Tuning a minibinder against a ChrR-like cupin

The surface this binder covers, on a ChrR-like cupin domain-containing protein from Pseudarthrobacter, is made of the loop at the start of the chain, a neighboring strand and the loop just beyond it. Nonpolar side chains lie there among acidic ones.

The target sequence is: MRKPELEFHEPIVGWQKTNGDAEHGIWEQILAADPLSGDSTLLQRYEPGADTIASGVIVHDYWEEVMILSGELTDVTLGKTFTAGMYACRPPGMRHGPYLSGAGCSMLVVVRPSPEPGANGHLRP

The binder has 64 residues and two helices, and it starts as: NKLTKKEFERKLKKLWAELKYLQDALEAQKKEDPGDYEKIHEYRIGIQKAQVAIVLLQRRYKNQ

The predicted pose of the binder on its target:
């Protein structure tokens, strides 16, 4: 099962608050998803002053690619601020964040699943 | 308002059935008239809607 084959169209679902009681002002809008594989594409938006500091350093077991579309995003651990046009590719296990956006930002996010260990789809002899 | 496990499972089963229907309808349409681009587009939009609705329902239940 895959995301459907579609040309340019308006987003068909609204913005949803992200999960987590400690994270306010962070929204996601899912553009397309495959619920079986976990493949998804979404927009993410930080309101001015939003942060994920309460979540600490983040680690995912999936691939995540991010393009900043507008505004700025600061990685608190690195002390570096990223701006529109910058791109991140985060493999499974990459430590990253937490983040703060003083001015707010929007991002395009692509989540690609990683094959599970031990699945018969693995190619190791 | 929180979903019970029973309500969650019922809603999820309905969404999966709707997704299956739309996928089958799309394949039938492609066989019957592959040139009806508007109808094919409508089925694909419906599929995308159903897929996202499933993900949103799963997130809602997990995080309540």
């Amino acid at each position: 099962m895959r995301k459907p084959e579609l040309e340019f169209h308006e987003p068909i679902v609204g913005w949803q608050k992200t999960n987590g009681d400690a994270e306010h002002g962070i929204w996601e809008q899912i553009l397309a998803a495959d619920p079986l594989s976990g493949d998804s594409t979404l927009l993410q938006r930080y309101e001015p002053g939003a942060d994920t500091i309460a979540s600490g350093v983040i680690v995912h077991d999936y691939w995540e690619e991010v393009m900043i579309l507008s505004g700025e995003l600061t990685d608190v651990t690195l002390g570096k601020t990223f701006t529109a046009g910058m791109y991140a590719c985060r493999p499974p296990g990459m430590r990253h964040g937490p983040y703060l956006s003083g001015a707010g930002c929007s991002m395009l996010v692509v989540v690609r699943p990683s094959p599970e260990p031990g699945a018969n789809g693995h190619l190791r002899p | 308002n929180k979903l019970t496990k029973k309500e969650f499972e019922r809603k999820l089963k309905k969404l999966w059935a709707e997704l299956k229907y739309l996928q089958d309808a799309l394949e039938a349409q492609k066989k019957e008239d592959p040139g009806d681009y508007e109808k094919i587009h409508e089925y694909r939009i419906g599929i995308q809607k159903a897929q996202v609705a499933i993900v949103l329902l799963q997130r809602r239940y997990k995080n309540q």

The structures and binding outcomes here are computational estimates, and none has been measured. Each mutant is compared with the parent sequence, meaning the highest-ranked design so far, and changes always refer to the binder.

What do p.Arg44His and p.Ile54Met do in the second helix? Predicted binding is weaker. In the parent sequence, Arg44 forms a salt bridge with target Glu5 and lies against target Leu6, while Ile54 meets target Pro35. The mutant cannot be placed reliably on the target. Histidine, short and mostly neutral, may be unable to keep the bridge, but either change could be responsible.

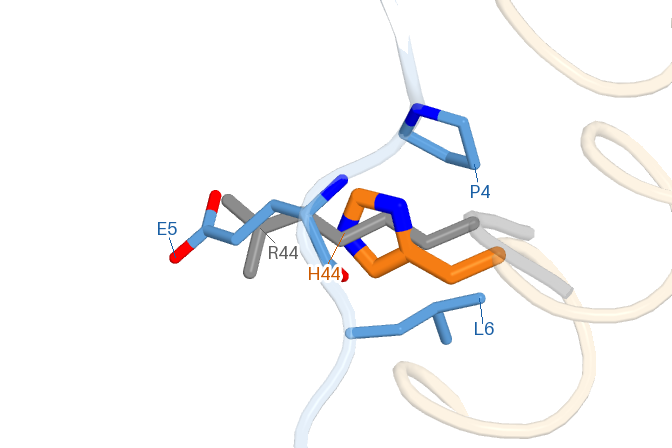
The p.Arg44His change, with the old side chain in gray, the new one in orange, and target Pro4, Glu5 and Leu6 in blue. Each close-up shows one of several predicted models, with close polar atoms joined by dashes; the discussion ignores those that don't recur across predictions.

How does p.Tyr61Phe fare, near the end of that helix? Predicted binding is essentially unchanged, and the parent sequence stays. Neither ring makes lasting contact with the target, so the missing hydroxyl probably has no job at the interface.

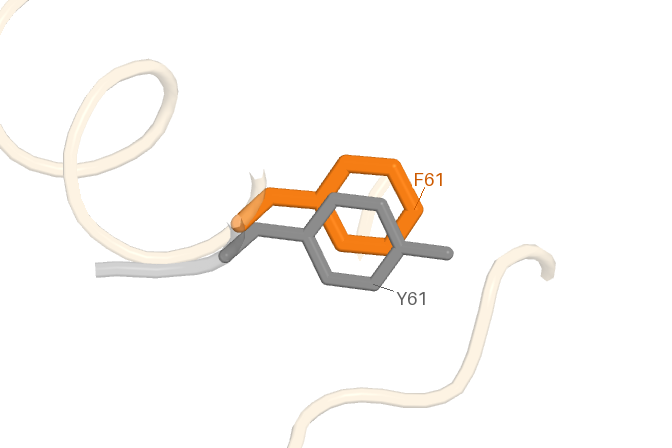
The p.Tyr61Phe change, with no target residue near enough to draw.

What about p.Trp16Leu in the first helix, with p.Arg44Met, p.Gln48Met and p.Asn63His in the second? This mutant ranks lower, and its placement is uncertain. Before the changes, Trp16 covers target Met1, Pro35 and Leu36, Gln48 hydrogen-bonds to target His9 and the Leu31 backbone, and Asn63 bonds to target Asn19. A broad ring, both amides and the charge at 44 go at once, so the cause stays open.

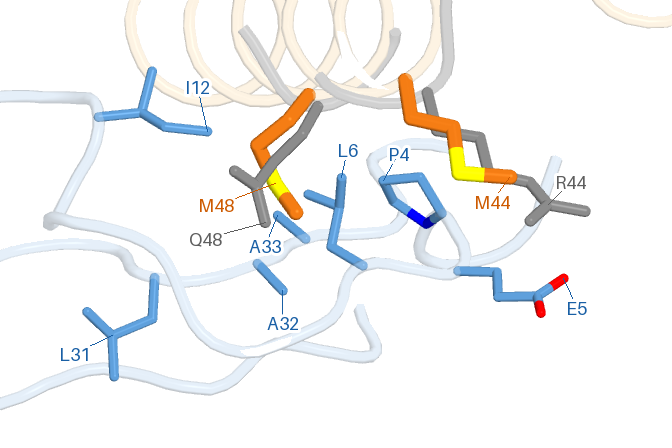
The p.Gln48Met and p.Arg44Met changes near target Glu5, Leu6, Ile12 and Leu31.

What happens with p.Arg44Val alone? Predicted binding is reduced, and this time the loss belongs to position 44. No dependable bound structure emerges, but valine plausibly lacks both the charge to pair with target Glu5 and the length to lie along it.

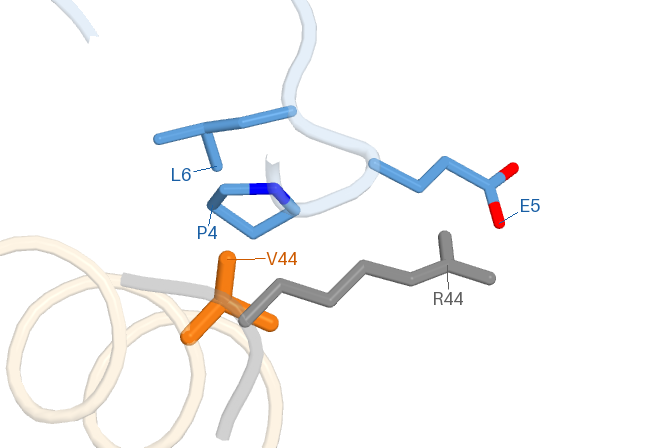
The p.Arg44Val change beside target Pro4, Glu5 and Leu6.

How do p.Arg44Lys, p.Ile45Leu, p.Val55Leu and p.Arg59Leu fare together? They bring a large predicted loss. In the parent sequence, Ile45 touches target Leu6 and His9, Val55 touches target Ile30 and Pro35, and Arg59 forms a salt bridge with target Glu28. Lysine preserves the charge at 44, whereas leucine removes it at 59. That may contribute, though the complex is too uncertain to tell.

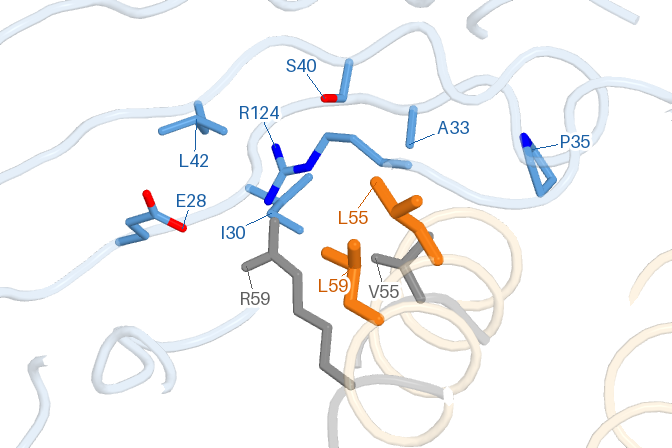
The p.Val55Leu and p.Arg59Leu changes near target Glu28, Ile30 and Pro35.

Where does a mutant with p.Arg44Glu, p.Lys49Gly, p.Val52Ala and p.Ile54Ala rank? It ranks lower, with no clear position on the target. Glutamate at 44 would face a like charge in target Glu5. The other changes trim side chains that rest on the target: Lys49 on its Ile12, Val52 on its Val13 and Ile30, and Ile54 on its Pro35. Repulsion and lost packing could both matter.

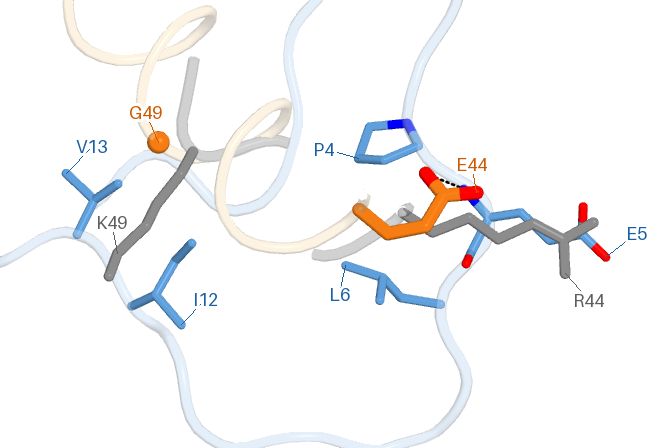
The p.Arg44Glu and p.Lys49Gly changes near target Glu5, Leu6 and Ile12.

What follows from p.Arg44Ile, p.Gln48Phe, p.Gln51Leu and p.Leu56Thr? Predicted binding is much weaker. The original glutamines hydrogen-bond to the target backbone, Gln48 at Leu31 and Gln51 at Arg2, and Leu56 leans on target Gln16 and Ile30. The replacements cannot make those bonds or the salt bridge from 44, but without a trustworthy complex their actual contacts are unknown.

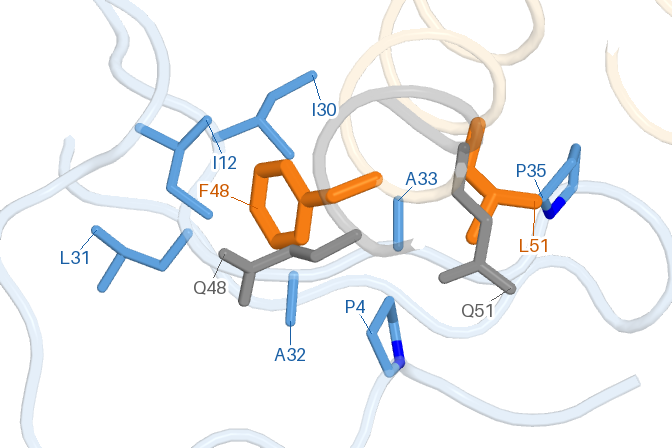
The p.Gln48Phe and p.Gln51Leu changes among target Pro4, Ile12, Leu31 and Pro35.

What if those glutamines change through p.Gln48Asn and p.Gln51Met? Predicted binding is stronger, and this becomes the parent sequence. The shorter Asn48 keeps its packing and its bond to the target Leu31 backbone, but lets go of target His9. Met51 gives up target Arg2 and Ala33 to lie across target Met1, Pro4, Asp34 and Pro35, while Arg44 slips off target Leu6. A flexible, nonpolar side chain may suit this proline-lined spot, although neither change is tested alone.

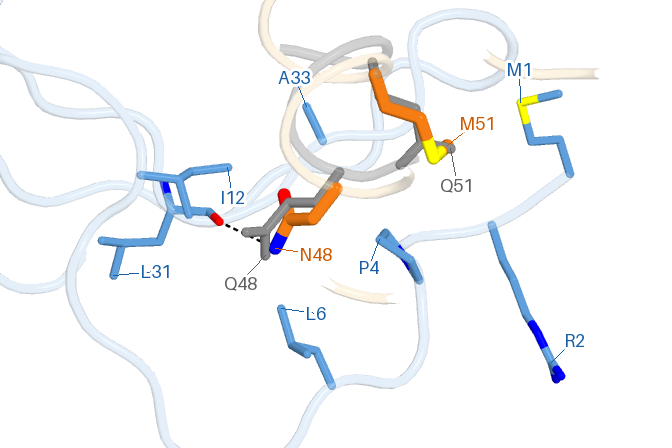
The p.Gln48Asn and p.Gln51Met changes among target Met1, Arg2, Pro4 and Leu31.

What does p.Val52Lys do in the middle of the second helix? The result is a predicted loss. Lys52 still reaches target Val13 and Ile30, but loses the contact valine now makes with target Ala32, and Met51 parts from target Asp34. Holding a charge against nonpolar residues is probably costly.

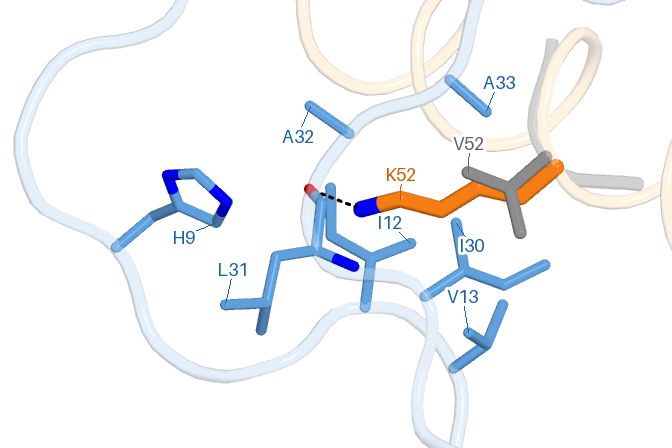
The p.Val52Lys change beside target Val13, Ile30 and Ala32.

How about p.Gln29Lys, p.Ile45Lys and p.Met51Arg? Together they reduce predicted binding. Position 29, in the first helix, stays clear of the target, and Lys45 adds target His9 to the existing Leu6 contact. Arg51 gains a salt bridge with target Asp34 and bonds to the backbone of target Arg2 and Ala33. Yet target Met1 loses contact with binder positions 16, 19 and 51, which may outweigh the new polar interactions.

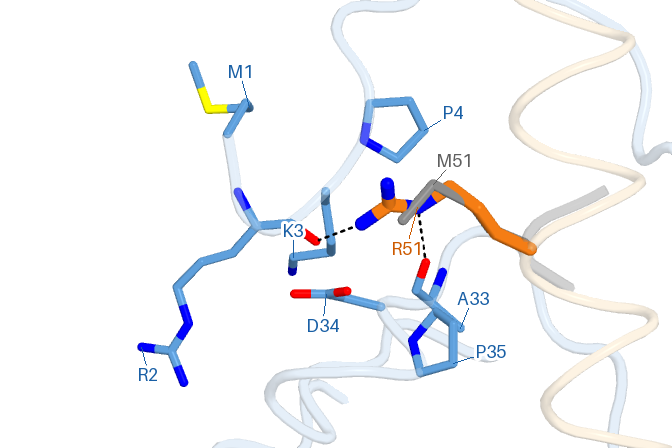
The p.Met51Arg change among target Met1, Arg2, Ala33 and Asp34.

What is the effect of p.Asn48Ile, p.Lys49Arg and p.Val55Tyr? The mutant ranks higher, and all three changes carry forward. Ile48 drops the bond to target Leu31 but stays against target Pro4, Leu6 and Ile12, a nonpolar cluster that should suit it. Arg49 adds a bond to the target Ile12 backbone, and Tyr55 extends beyond target Ala33 and Pro35 to Ile30 and Ser40. Arg44 also regains target Leu6. Any of these could help.

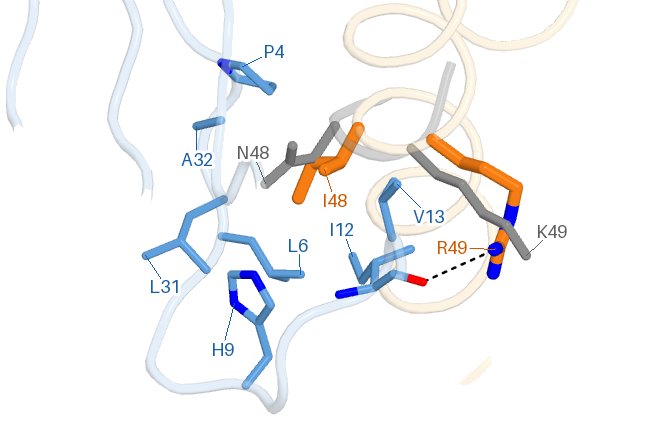
The p.Asn48Ile and p.Lys49Arg changes near target Pro4, Leu6, Ile12 and Leu31.

What comes of p.Ile45Phe, p.Ile47Leu and p.Tyr55Leu? Predicted binding is sharply reduced, and no reliable complex results. In the parent sequence, Ile45 sits on target Ile12, Ile47 grazes target Pro4, and Tyr55 spreads over the patch around target Pro35. All the replacements are nonpolar, so shape may be at fault, but the contacts do not explain so large a drop.

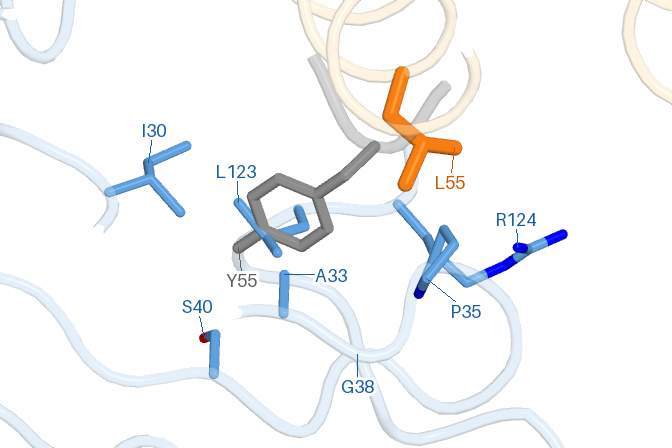
The p.Tyr55Leu change near target Ile30, Ala33, Pro35 and Ser40.

Where do p.Ile45Lys, p.Arg49Lys, p.Ala53Leu and p.Tyr55Val lead? They give a predicted gain and a new parent sequence, with positions 49 and 55 back at their starting residues. Both lysines rest on target Ile12, though the backbone bond from 49 is gone. Leu53 brushes target Val13, which alanine does not reach, and Val55 keeps only target Pro35. These sparser contacts do not account for the gain.

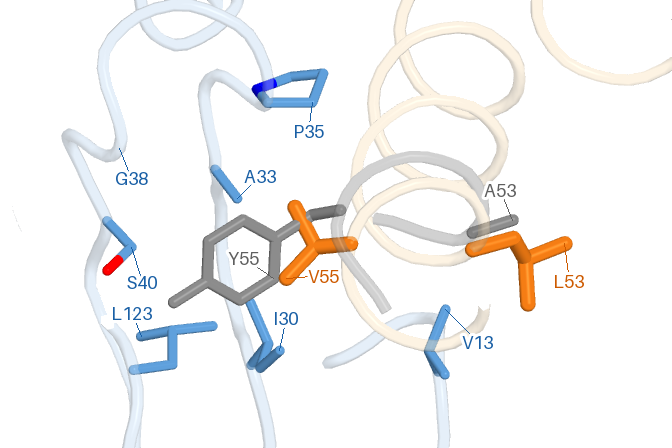
The p.Tyr55Val and p.Ala53Leu changes near target Val13, Ile30 and Pro35.

How does the binder respond to p.Lys13Ser, p.Trp16Ser, p.His41Arg and p.Ile48His? Its predicted binding is weaker. Position 13 is off the interface either way. Arg41 trades target Leu6 for a bond to the target Phe8 backbone, and His48 restores the bond to target Leu31. Ser16, however, loses the tryptophan's hold on target Met1, Pro35 and Leu36, and binder Leu19 also leaves target Met1. Releasing the first helix is a plausible cause, as is a more polar residue at 48.

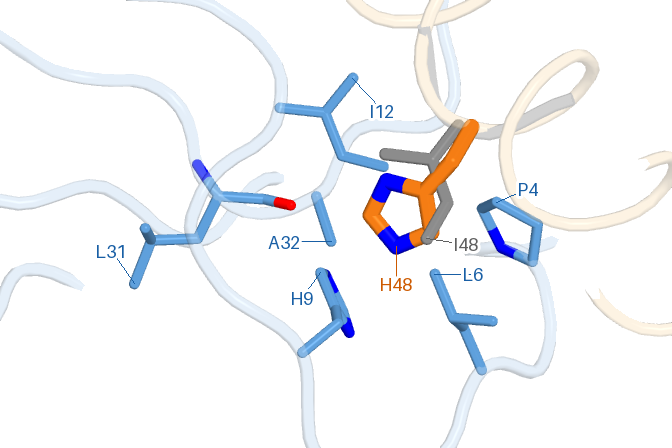
The p.Ile48His change among target Pro4, Leu6, Ile12 and Leu31.

What does p.His41Arg do by itself, early in the second helix? Predicted binding is improved, and the change is kept. Where histidine lies against target Leu6, the longer arginine hydrogen-bonds to the backbone of target Phe8, perhaps anchoring this end of the helix. The accompanying changes apparently mask that benefit in the previous mutant.

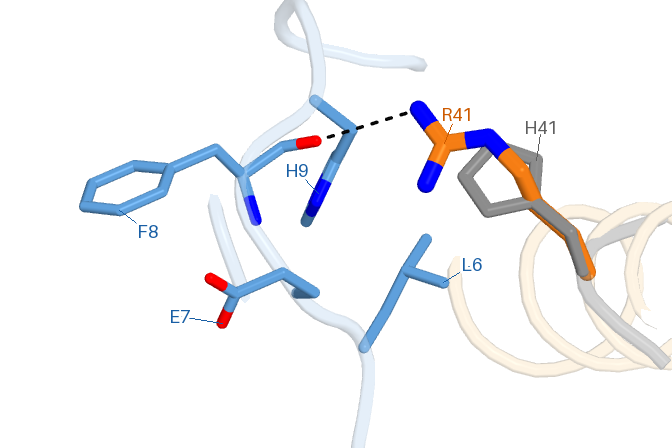
The p.His41Arg change beside target Leu6, Glu7, Phe8 and His9.

What about three aromatic changes, p.Arg44Tyr, p.Ile54Trp and p.Val55Tyr? This mutant ranks far lower and cannot be positioned with confidence. Tyrosine at 44 has no positive charge for target Glu5, and two large rings replace compact side chains on target Pro35. Tyr55 appears in an earlier predicted gain, so suspicion falls more on the other changes or on crowding between the rings.

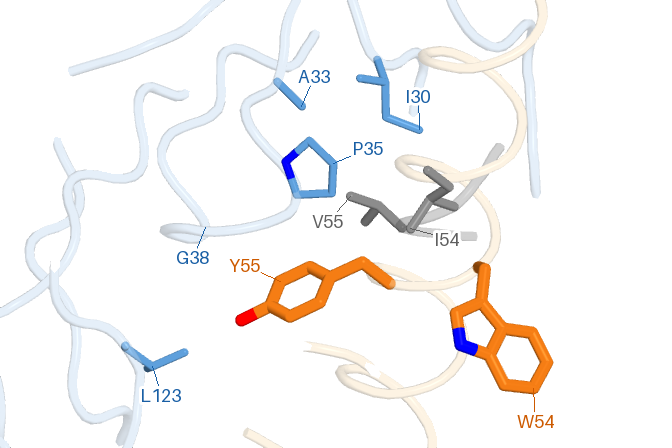
The p.Val55Tyr and p.Ile54Trp changes near target Ile30, Ala33 and Pro35.

How does a mutant carrying p.Arg44Gln, p.Lys45His, p.Ile48Leu and p.Leu56Lys compare? Predicted binding is far weaker. Gln44 loses the salt bridge and only skims target Glu5 and Leu6. His45 picks up target Leu6, Leu48 exchanges that residue for target Ala32, and Lys56 keeps target Gln16 but leaves Ile30. The lost bridge and the lost nonpolar contact at 56 are likely contributors.

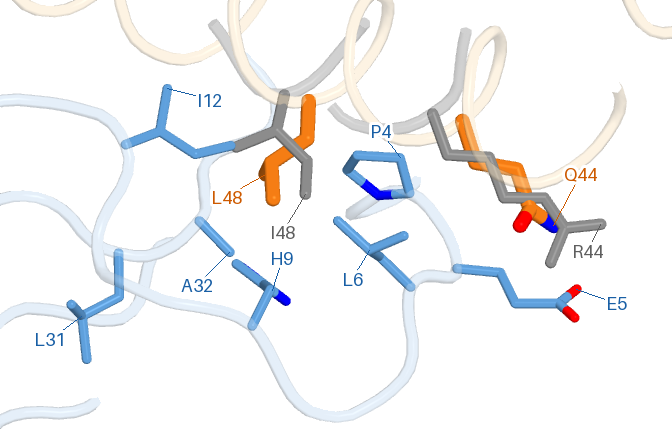
The p.Ile48Leu and p.Arg44Gln changes near target Glu5, Leu6, Ile12 and Ala32.

And what of p.Arg44Asn, p.Ile48Leu, p.Leu56Gln and p.Gln58Phe? The predicted loss is large, and the bound arrangement is unresolved. In the parent sequence, Ile48 nestles among target Pro4, Leu6, His9 and Ile12, while Gln58 hardly reaches target Pro35. Again 44 loses its charge, 48 changes shape and 56 turns polar, so the causes may be shared with the previous mutant.

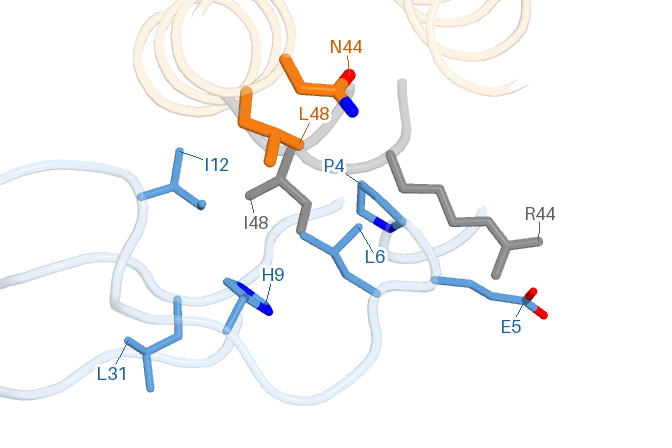
The p.Ile48Leu and p.Arg44Asn changes near target Pro4, Glu5, Leu6 and Ile12.

What happens with p.Lys49Tyr and p.Arg59Met? Predicted binding is greatly reduced. Lys49 lies on target Ile12 and Arg59 pairs with target Glu28, whereas neither replacement keeps a consistent contact. Both changes remove positive charge facing an acidic target, which may explain the loss, though their shares cannot be separated.

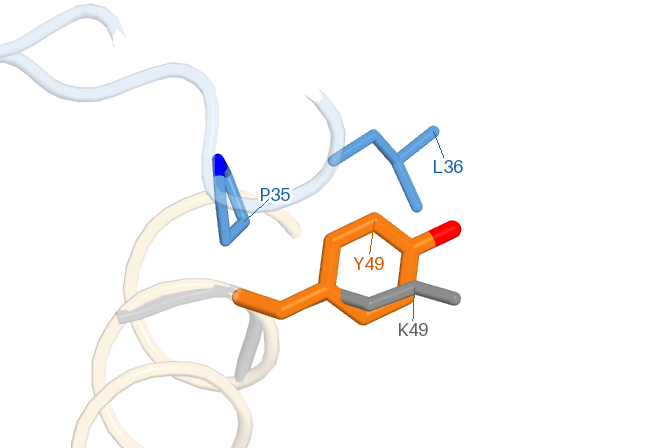
The p.Lys49Tyr change, with the old binder laid onto the new pose, near target Pro35 and Leu36.

The best design overall carries p.His41Arg, p.Ile45Lys, p.Gln48Ile, p.Gln51Met and p.Ala53Leu relative to the start, and it ranks far higher than that design.

Its sequence is: NKLTKKEFERKLKKLWAELKYLQDALEAQKKEDPGDYEKIREYRKGIIKAMVLIVLLQRRYKNQ

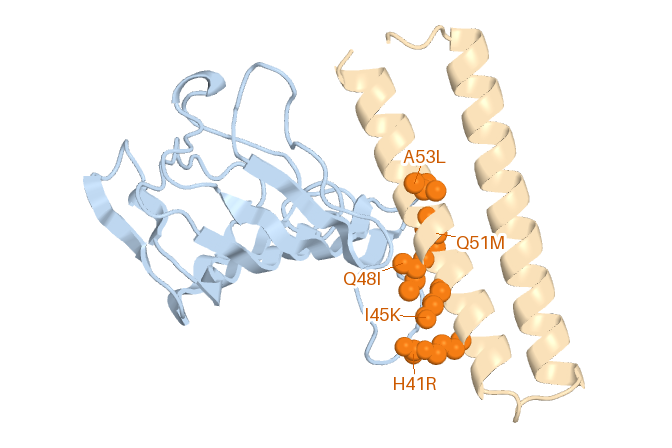
The whole final complex, with the target pale blue, the binder pale orange, and side chains that differ from the start as orange spheres.

The predictions favor a second helix with a nonpolar center and positive charges toward both ends. Single changes give the clearest evidence: arginine at 41 to reach the target Phe8 backbone, arginine at 44 to pair with target Glu5, and valine rather than lysine at 52, against target Val13 and Ile30.

Grouped changes give more tentative support to isoleucine at 48 among target Pro4, Leu6 and Ile12, and to methionine at 51 and the first helix's tryptophan at 16, both covering target Met1 and Pro35. They also point to lysine or arginine at 49, isoleucine at 54, leucine at 56 over target Ile30, and arginine at 59 opposite target Glu28. Position 55 accepts valine or tyrosine.

The predictions argue against replacing Arg44, since every mutant that does so ranks lower. They also discourage putting charge at 51 or 52, uncovering target Met1, and giving up nonpolar packing simply to collect more hydrogen bonds.